The target was the BQ5605_C002g01028 protein from Microbotryum, or possibly one domain of it: MELVSKPSRKVVLDKEELSRFVRGSRVKFVRGLGMGEVALVRSGEATWVEAREAVRKGLGGEVVARVG

The starting nanobody, numbered sequentially along its chain, was: QVQLQESGGGLVQAGGSLRLSCAASGTTSGIFLTGWYRQAPGKEREFVATIFSNGFILYADSVKGRFTISRDNAKNTVYLQMNSLKPEDTAVYYCAVFQIGEDSYGDAETYWGQGTQVTVSS

In silico complex, binder last:
């Protein structure tokens, strides 16, 4: 498991960037999400969502961590 | 600086239940997430479930609806309730924490427990 965002460097992706990220593309210096990995996205102040679900809903957000 | 102790593994028949515990000791401040992984002989380690410090929870698809992760902050312990167990759930189960050092991510570390064996017989 691995943090993607840090307090000093947050990784915030819009919906198009997050779509590329979940398909495995490198975005903003972060390697894309691997097969079998899941990622936690904070899409709003208190809105937490899995990254592929966020893409399906047309959402972007801060990629907080990846697990897999 | 964090020590993890898994417990609760054992032998159980298919359809049965077990509850695993992961007790953290030592310097437990700064734990950002605690997760469960499993590894069957000859296979790569597989993600099972994680709980984040803010309470958000993720599960692997293979265990959704059967496994439940929970946390008791007073005991510094994370649990994995495993229901409807199947022979394919047989593995050594590891807990792991991702801990962030004070003031920055510069001291972020992952710590692993020793593992606990779960065997599900058919």
């Amino acid at each position: 498991m691995e943090l993607v965002s840090k307090p000093s460097r947050k990784v915030v992706l819009d919906k198009e960037e997050l779509s590329r990220f979940v398909r495995g593309s490198r975005v903003k210096f972060v390697r894309g999400l691997g097969m079998g990995e899941v990622a936690l996205v904070r899409s709003g102040e208190a809105t937490w969502v899995e990254a592929r679900e966020a893409v399906r809903k047309g959402l972007g957000g801060e990629v907080v961590a990846r697990v897999g | 600086q964090v020590q993890l102790q898994e417990s609760g593994g054992g032998l159980v028949q298919a359809g049965g239940s077990l509850r695993l515990s992961c007790a953290a000791s030592g310097t437990t401040s700064g734990i950002f997430l605690t997760g469960w992984y499993r590894q069957a002989p000859g296979k790569e380690r597989e993600f099972v479930a994680t709980i984040f410090s803010n309470g958000f929870i993720l599960y692997a698809d293979s265990v959704k609806g059967r496994f439940t992760i929970s946390r008791d902050n007073a005991k510094n312990t994370v649990y994995l309730q495993m229901n409807s167990l199947k022979p394919e759930d047989t593995a050594v189960y590891y807990c792991a924490v991702f801990q962030i050092g004070e003031d920055s991510y510069g001291d972020a570390e992952t710590y692993w427990g020793q593992g606990t064996q779960v065997t599900v017989s058919s």

All structures and binding effects described here were predicted, and none were measured.

The first round made two swaps in the binder, F32Y in CDR1 and Y105I in CDR3. The starting design had no reliable placement on the target, so neither old residue had contacts to assign. The pair was predicted to bind worse. Its placement was also uncertain, leaving no structural explanation.

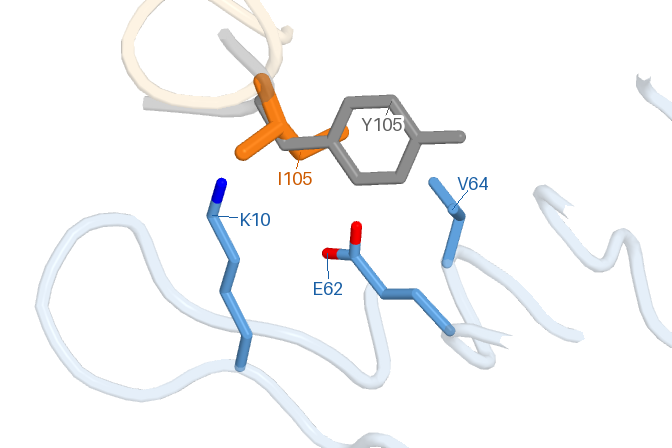
Y105I, with the old binder overlaid on the new pose, shows the old side chain in gray, the new one in orange and target Lys10, Glu62 and Val64 in blue. Each close-up shows one of several predicted models, with close polar atoms joined by dashes; the text counts only contacts that most of the models share.

Round two tried I100V, trimming one carbon from a CDR3 residue whose partners were unknown. It ranked about the same and still lacked a settled pose, so the starting design remained the running best.

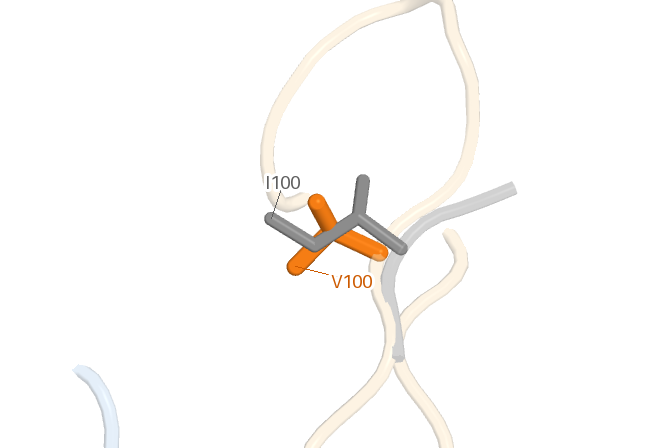
I100V is shown in overlay, with no target residue near enough to draw.

Round three combined T50L in CDR2 with Y105Q, again with no known contacts for the old residues. The calculation disfavored it, and there was no dependable pose to suggest why.

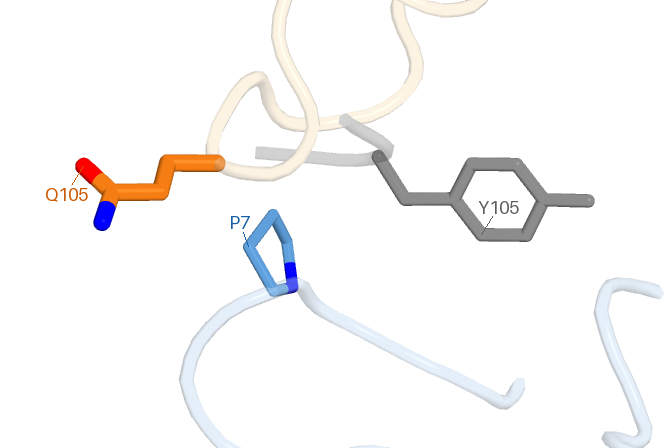
Y105Q is shown in overlay beside target Pro7.

Round four paired two conservative CDR3 swaps, I100L and E109D, on the same unplaced design. This variant was predicted to bind better and became the running best. A defined pose emerged, with binder Leu100 against target Leu3 and binder Asp109 making no lasting contact. The hydrophobic pairing of leucines may have helped, but so might an effect of the shorter acid on loop shape.

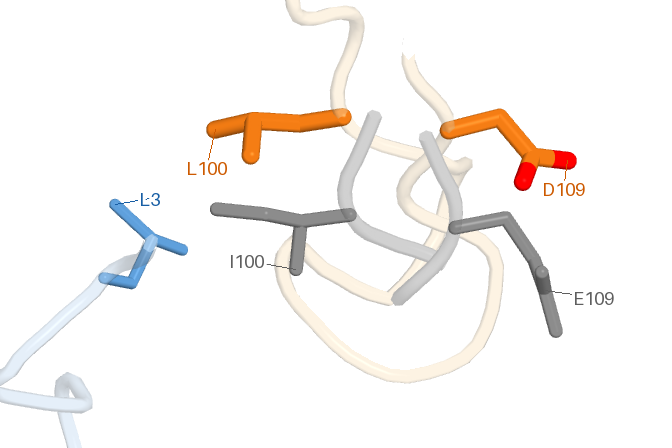
I100L and E109D are shown with target Leu3.

In round five the swap was F98L, at a CDR3 position where phenylalanine lay against target Met1 and Leu3. It ranked better and was kept. Leucine held both contacts and added target Glu2, while binder Tyr105 picked up target Ser8. A smaller, more flexible hydrophobic side chain probably sat more comfortably against the target's first strand than the ring had.

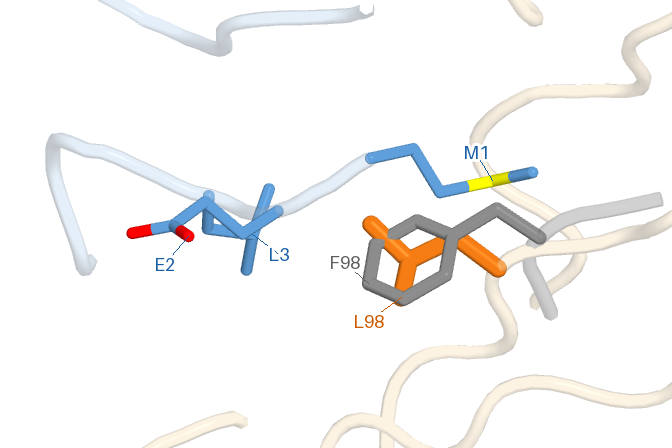
F98L is shown with target Met1, Glu2 and Leu3.

Round six introduced T50K, where the binder's threonine only grazed target Val67. The variant was predicted to bind far more weakly and was dropped. It could no longer be placed reliably. A long, charged side chain was likely hard to accommodate beside that nonpolar valine.

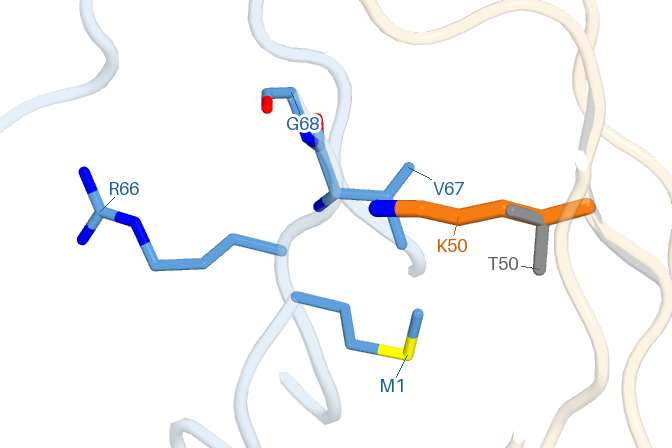
T50K is laid onto the earlier pose, with target Met1, Arg66, Val67 and Gly68.

Round seven joined F32K with T50Y. Binder Phe32 had rested on target Leu3 and Val64, and Thr50 had its light touch on target Val67. The combination ranked worse. In a shifted pose, Lys32 met target Trp48, while Tyr50 lay against target Val67 and Gly68 and hydrogen-bonded to the latter's backbone. Other contacts formed too, but binder Phe47 lost target Val38 and Val67, and binder Phe56 lost target Leu40. The new hydrogen bonds may not have repaid that lost hydrophobic packing.

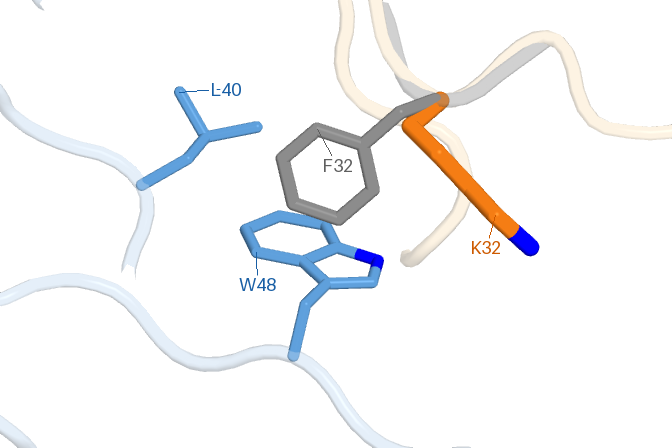
F32K is shown in overlay with target Leu40 and Trp48.

Round eight tested F32W and V97D, replacing the same phenylalanine and a CDR3 valine that brushed target Met1. Binding was predicted to be weaker. The pose moved, Trp32 found no stable partner, and Asp97 still only brushed Met1. Binder Tyr37 gained a hydrogen bond to the Met1 backbone, but the contacts with target Glu2 and Ser8 disappeared. Either the bulky ring or the new charge could have been responsible.

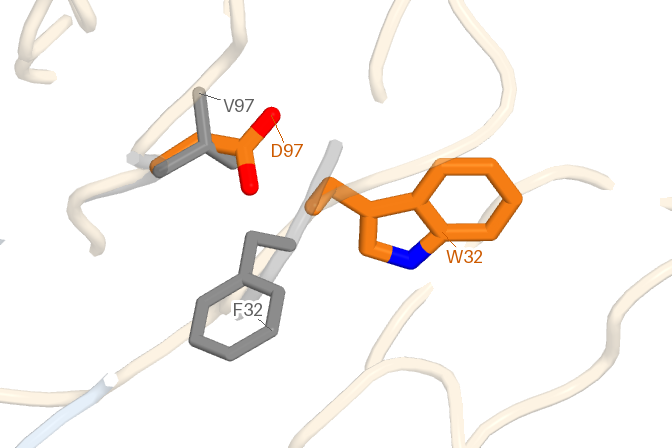
F32W and V97D are shown in overlay, with no target residue close enough to draw.

Round nine put in two serines, L33S in CDR1 and N54S in CDR2. Leu33 had touched target Met1, and Asn54 had leaned on target Trp48. The calculation strongly disfavored the pair, and no trustworthy pose remained. Shortening both side chains plausibly removed needed packing, though their effects could not be separated.

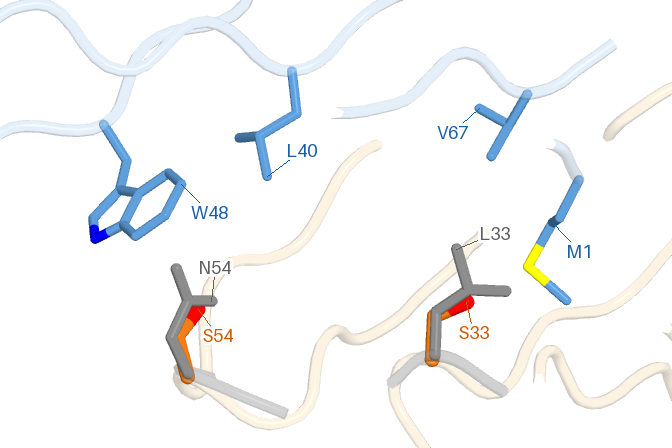
L33S and N54S are shown with target Met1, Leu40, Trp48 and Val67.

Round ten combined F32L with L100I, which restored the original isoleucine. Both outgoing residues contacted target Leu3, and Phe32 also reached target Val64. The design was predicted to bind more tightly, and both swaps were carried forward. The binder repositioned, with Leu32 on target Leu40 and Trp48 and Ile100 just reaching target Arg42. Binder Leu33 gained target Leu40, binder Phe52 gained target Val38, and framework Tyr37 hydrogen-bonded to the target's Met1 backbone. In exchange, binder Phe47 left Val38, and binder Phe56 left Leu40 and Trp48. The benefit seemed to come from repacking around this hydrophobic patch, and neither swap could be credited alone.

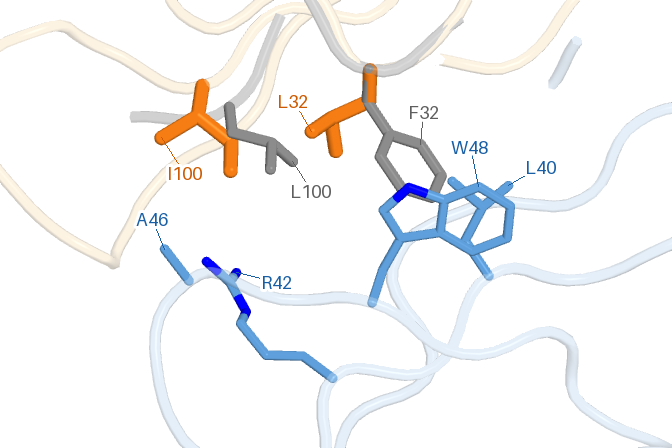
F32L and L100I are shown in overlay with target Leu40, Arg42, Ala46 and Trp48.

Round eleven added a single hydroxyl with F52Y. This CDR2 phenylalanine sat among target Val38, Leu40, Trp48 and Val67. The variant ranked far worse. Tyrosine kept Val38 and Leu40 but lost the other two, suggesting that this nonpolar site had either no room or no hydrogen-bonding partner for the hydroxyl.

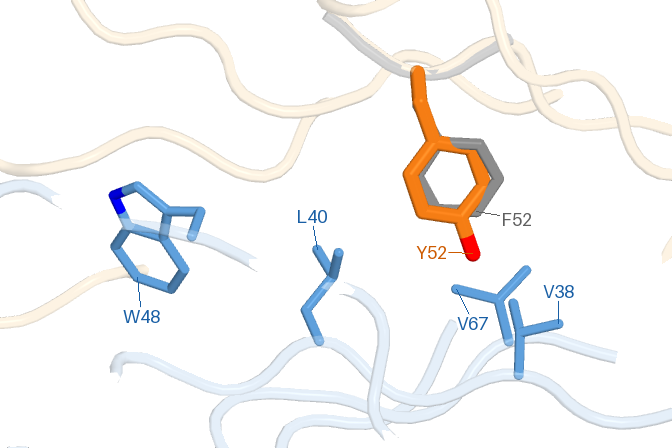
F52Y is shown with target Val38, Leu40, Trp48 and Val67.

Round twelve made the CDR2 swap F56D, at a phenylalanine that by then touched only target Val38. It was favored by the calculation and became the running best. Aspartate made no persistent contact, and binder Phe52 lost target Val67, so the contacts did not explain the gain. Perhaps the position had become exposed enough to suit a charged residue.

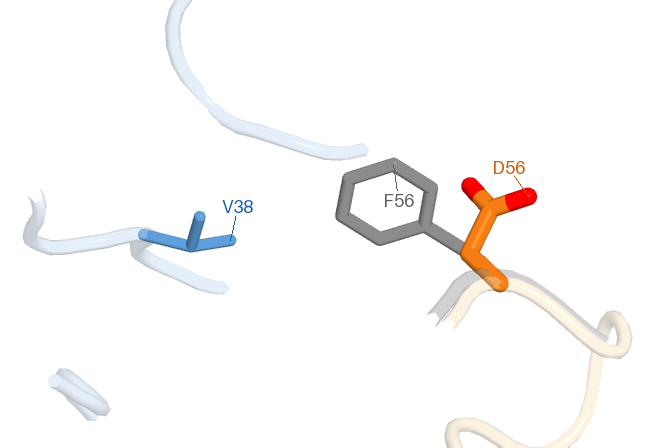
F56D is shown with target Val38.

Round thirteen brought Y105G and T110V, both in CDR3. Tyr105 no longer had a regular partner, while Thr110 lay against target Met1 and Leu3. Predicted binding was essentially unchanged, and the swaps were not kept. Gly105 also stayed free of the target, and Val110 preserved both contacts, consistent with valine and threonine having similar shapes.

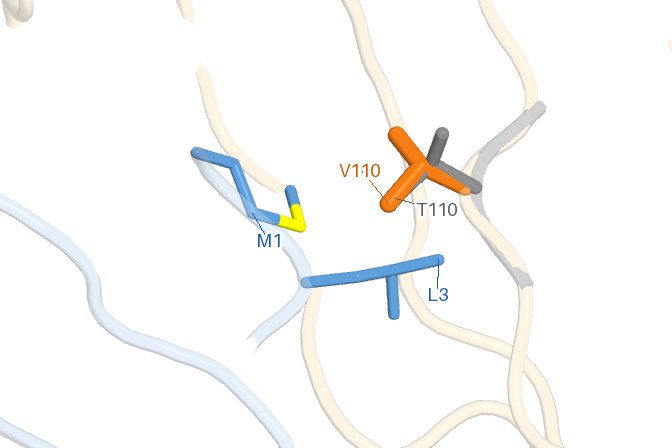
T110V is shown with target Met1 and Leu3.

Round fourteen tried L32Y with A96R. Binder Leu32 rested on target Leu40, and Ala96, at the base of CDR3, skimmed target Met1. The pair was predicted to bind far worse. The pose became uncertain, possibly because one or both larger side chains crowded the interface.

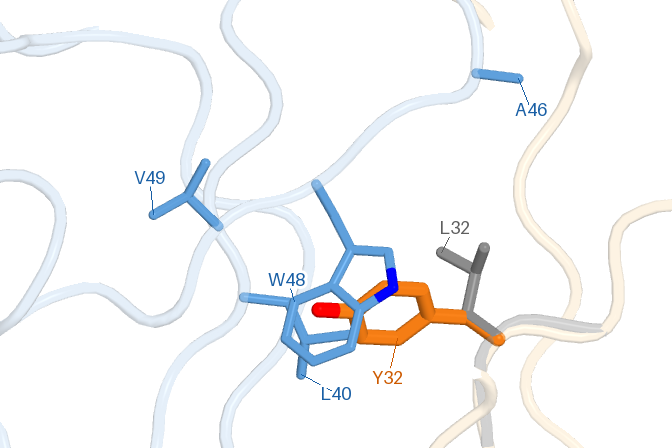
L32Y is laid onto the earlier pose, with target Leu40, Ala46, Trp48 and Val49.

In round fifteen, T28I in CDR1 and E102R in CDR3 replaced two residues with no consistent target contact. The design ranked about level with the running best, which stayed in place. Neither new residue engaged the target, which probably explained why even a charge reversal mattered so little.

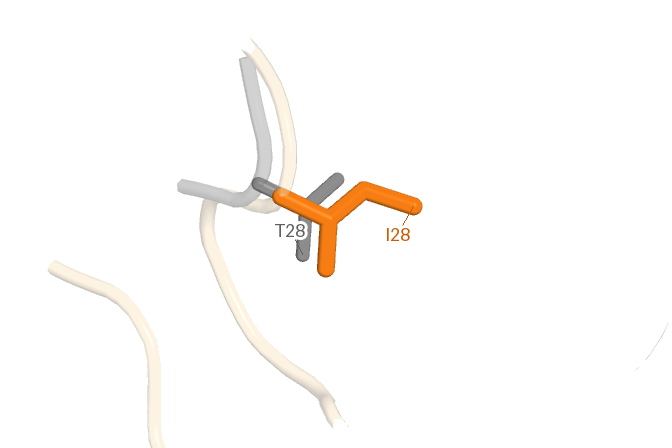
T28I is shown with no target residue within drawing distance.

Round sixteen tested L33Y, where the binder's leucine bridged target Met1 and Leu40. The variant was predicted to bind much more weakly and had no reliable pose. Together with the paired serine swap earlier, this suggested a space suited to a medium-sized hydrophobic residue.

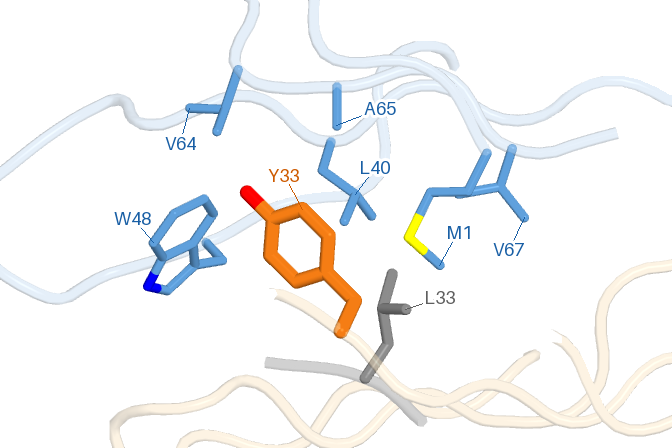
L33Y is shown with target Met1, Leu40, Trp48, Val64, Ala65 and Val67.

The overall best was the design from round twelve, which ranked far better than the start and had a confidently predicted interface. It carried F32L, F56D, F98L and E109D: QVQLQESGGGLVQAGGSLRLSCAASGTTSGILLTGWYRQAPGKEREFVATIFSNGDILYADSVKGRFTISRDNAKNTVYLQMNSLKPEDTAVYYCAVLQIGEDSYGDADTYWGQGTQVTVSS

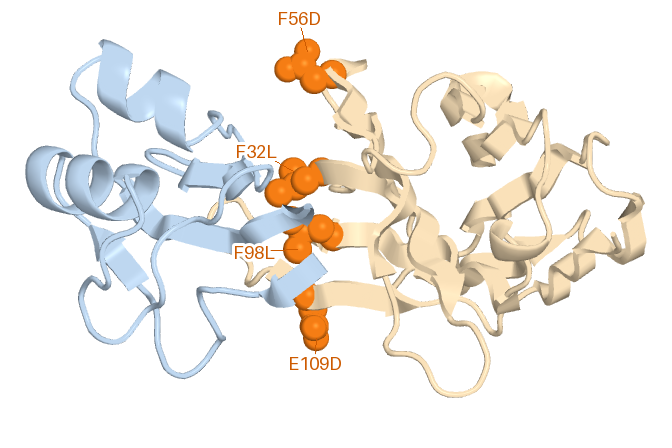
The final complex shows the target in pale blue, the binder in pale orange and the side chains that differ from the start as orange spheres.

What the predictions favored was a closely fitted hydrophobic surface over the target's strands and its loop residue Trp48. Binder position 52 preferred phenylalanine, against target Val38, Leu40 and Trp48. Leucine suited binder positions 32 and 33, over target Leu40 and, for 33, Met1, although position 32 was never changed alone. Leucine also outperformed phenylalanine at binder position 98, ending on target Val64 and Ala65. Binder Phe47, Leu58 and the small Thr50 covered target Val67, binder Ile100 met target Ala46, and either threonine or valine at binder position 110 fitted against target Met1 and Leu3.

Polar contacts completed the modelled interface, though none was tested directly. Binder Tyr37 hydrogen-bonded to the target's Met1 backbone, binder Ser53 to target Trp48, and the binder's Gly106 backbone to target Arg42, while binder Asp107 formed a salt bridge with target Lys10.

On the binder, the calculation favored aspartate over phenylalanine at 56 and tolerated the swaps made at 28, 102 and, in the final pose, 105. It argued most clearly against tyrosine at 33 or 52 and lysine at 50. Less certainly, because those swaps came in pairs, it disfavored other large residues at 50, tyrosine, tryptophan or lysine at 32, serines at 33 and 54, and charges at 96 or 97.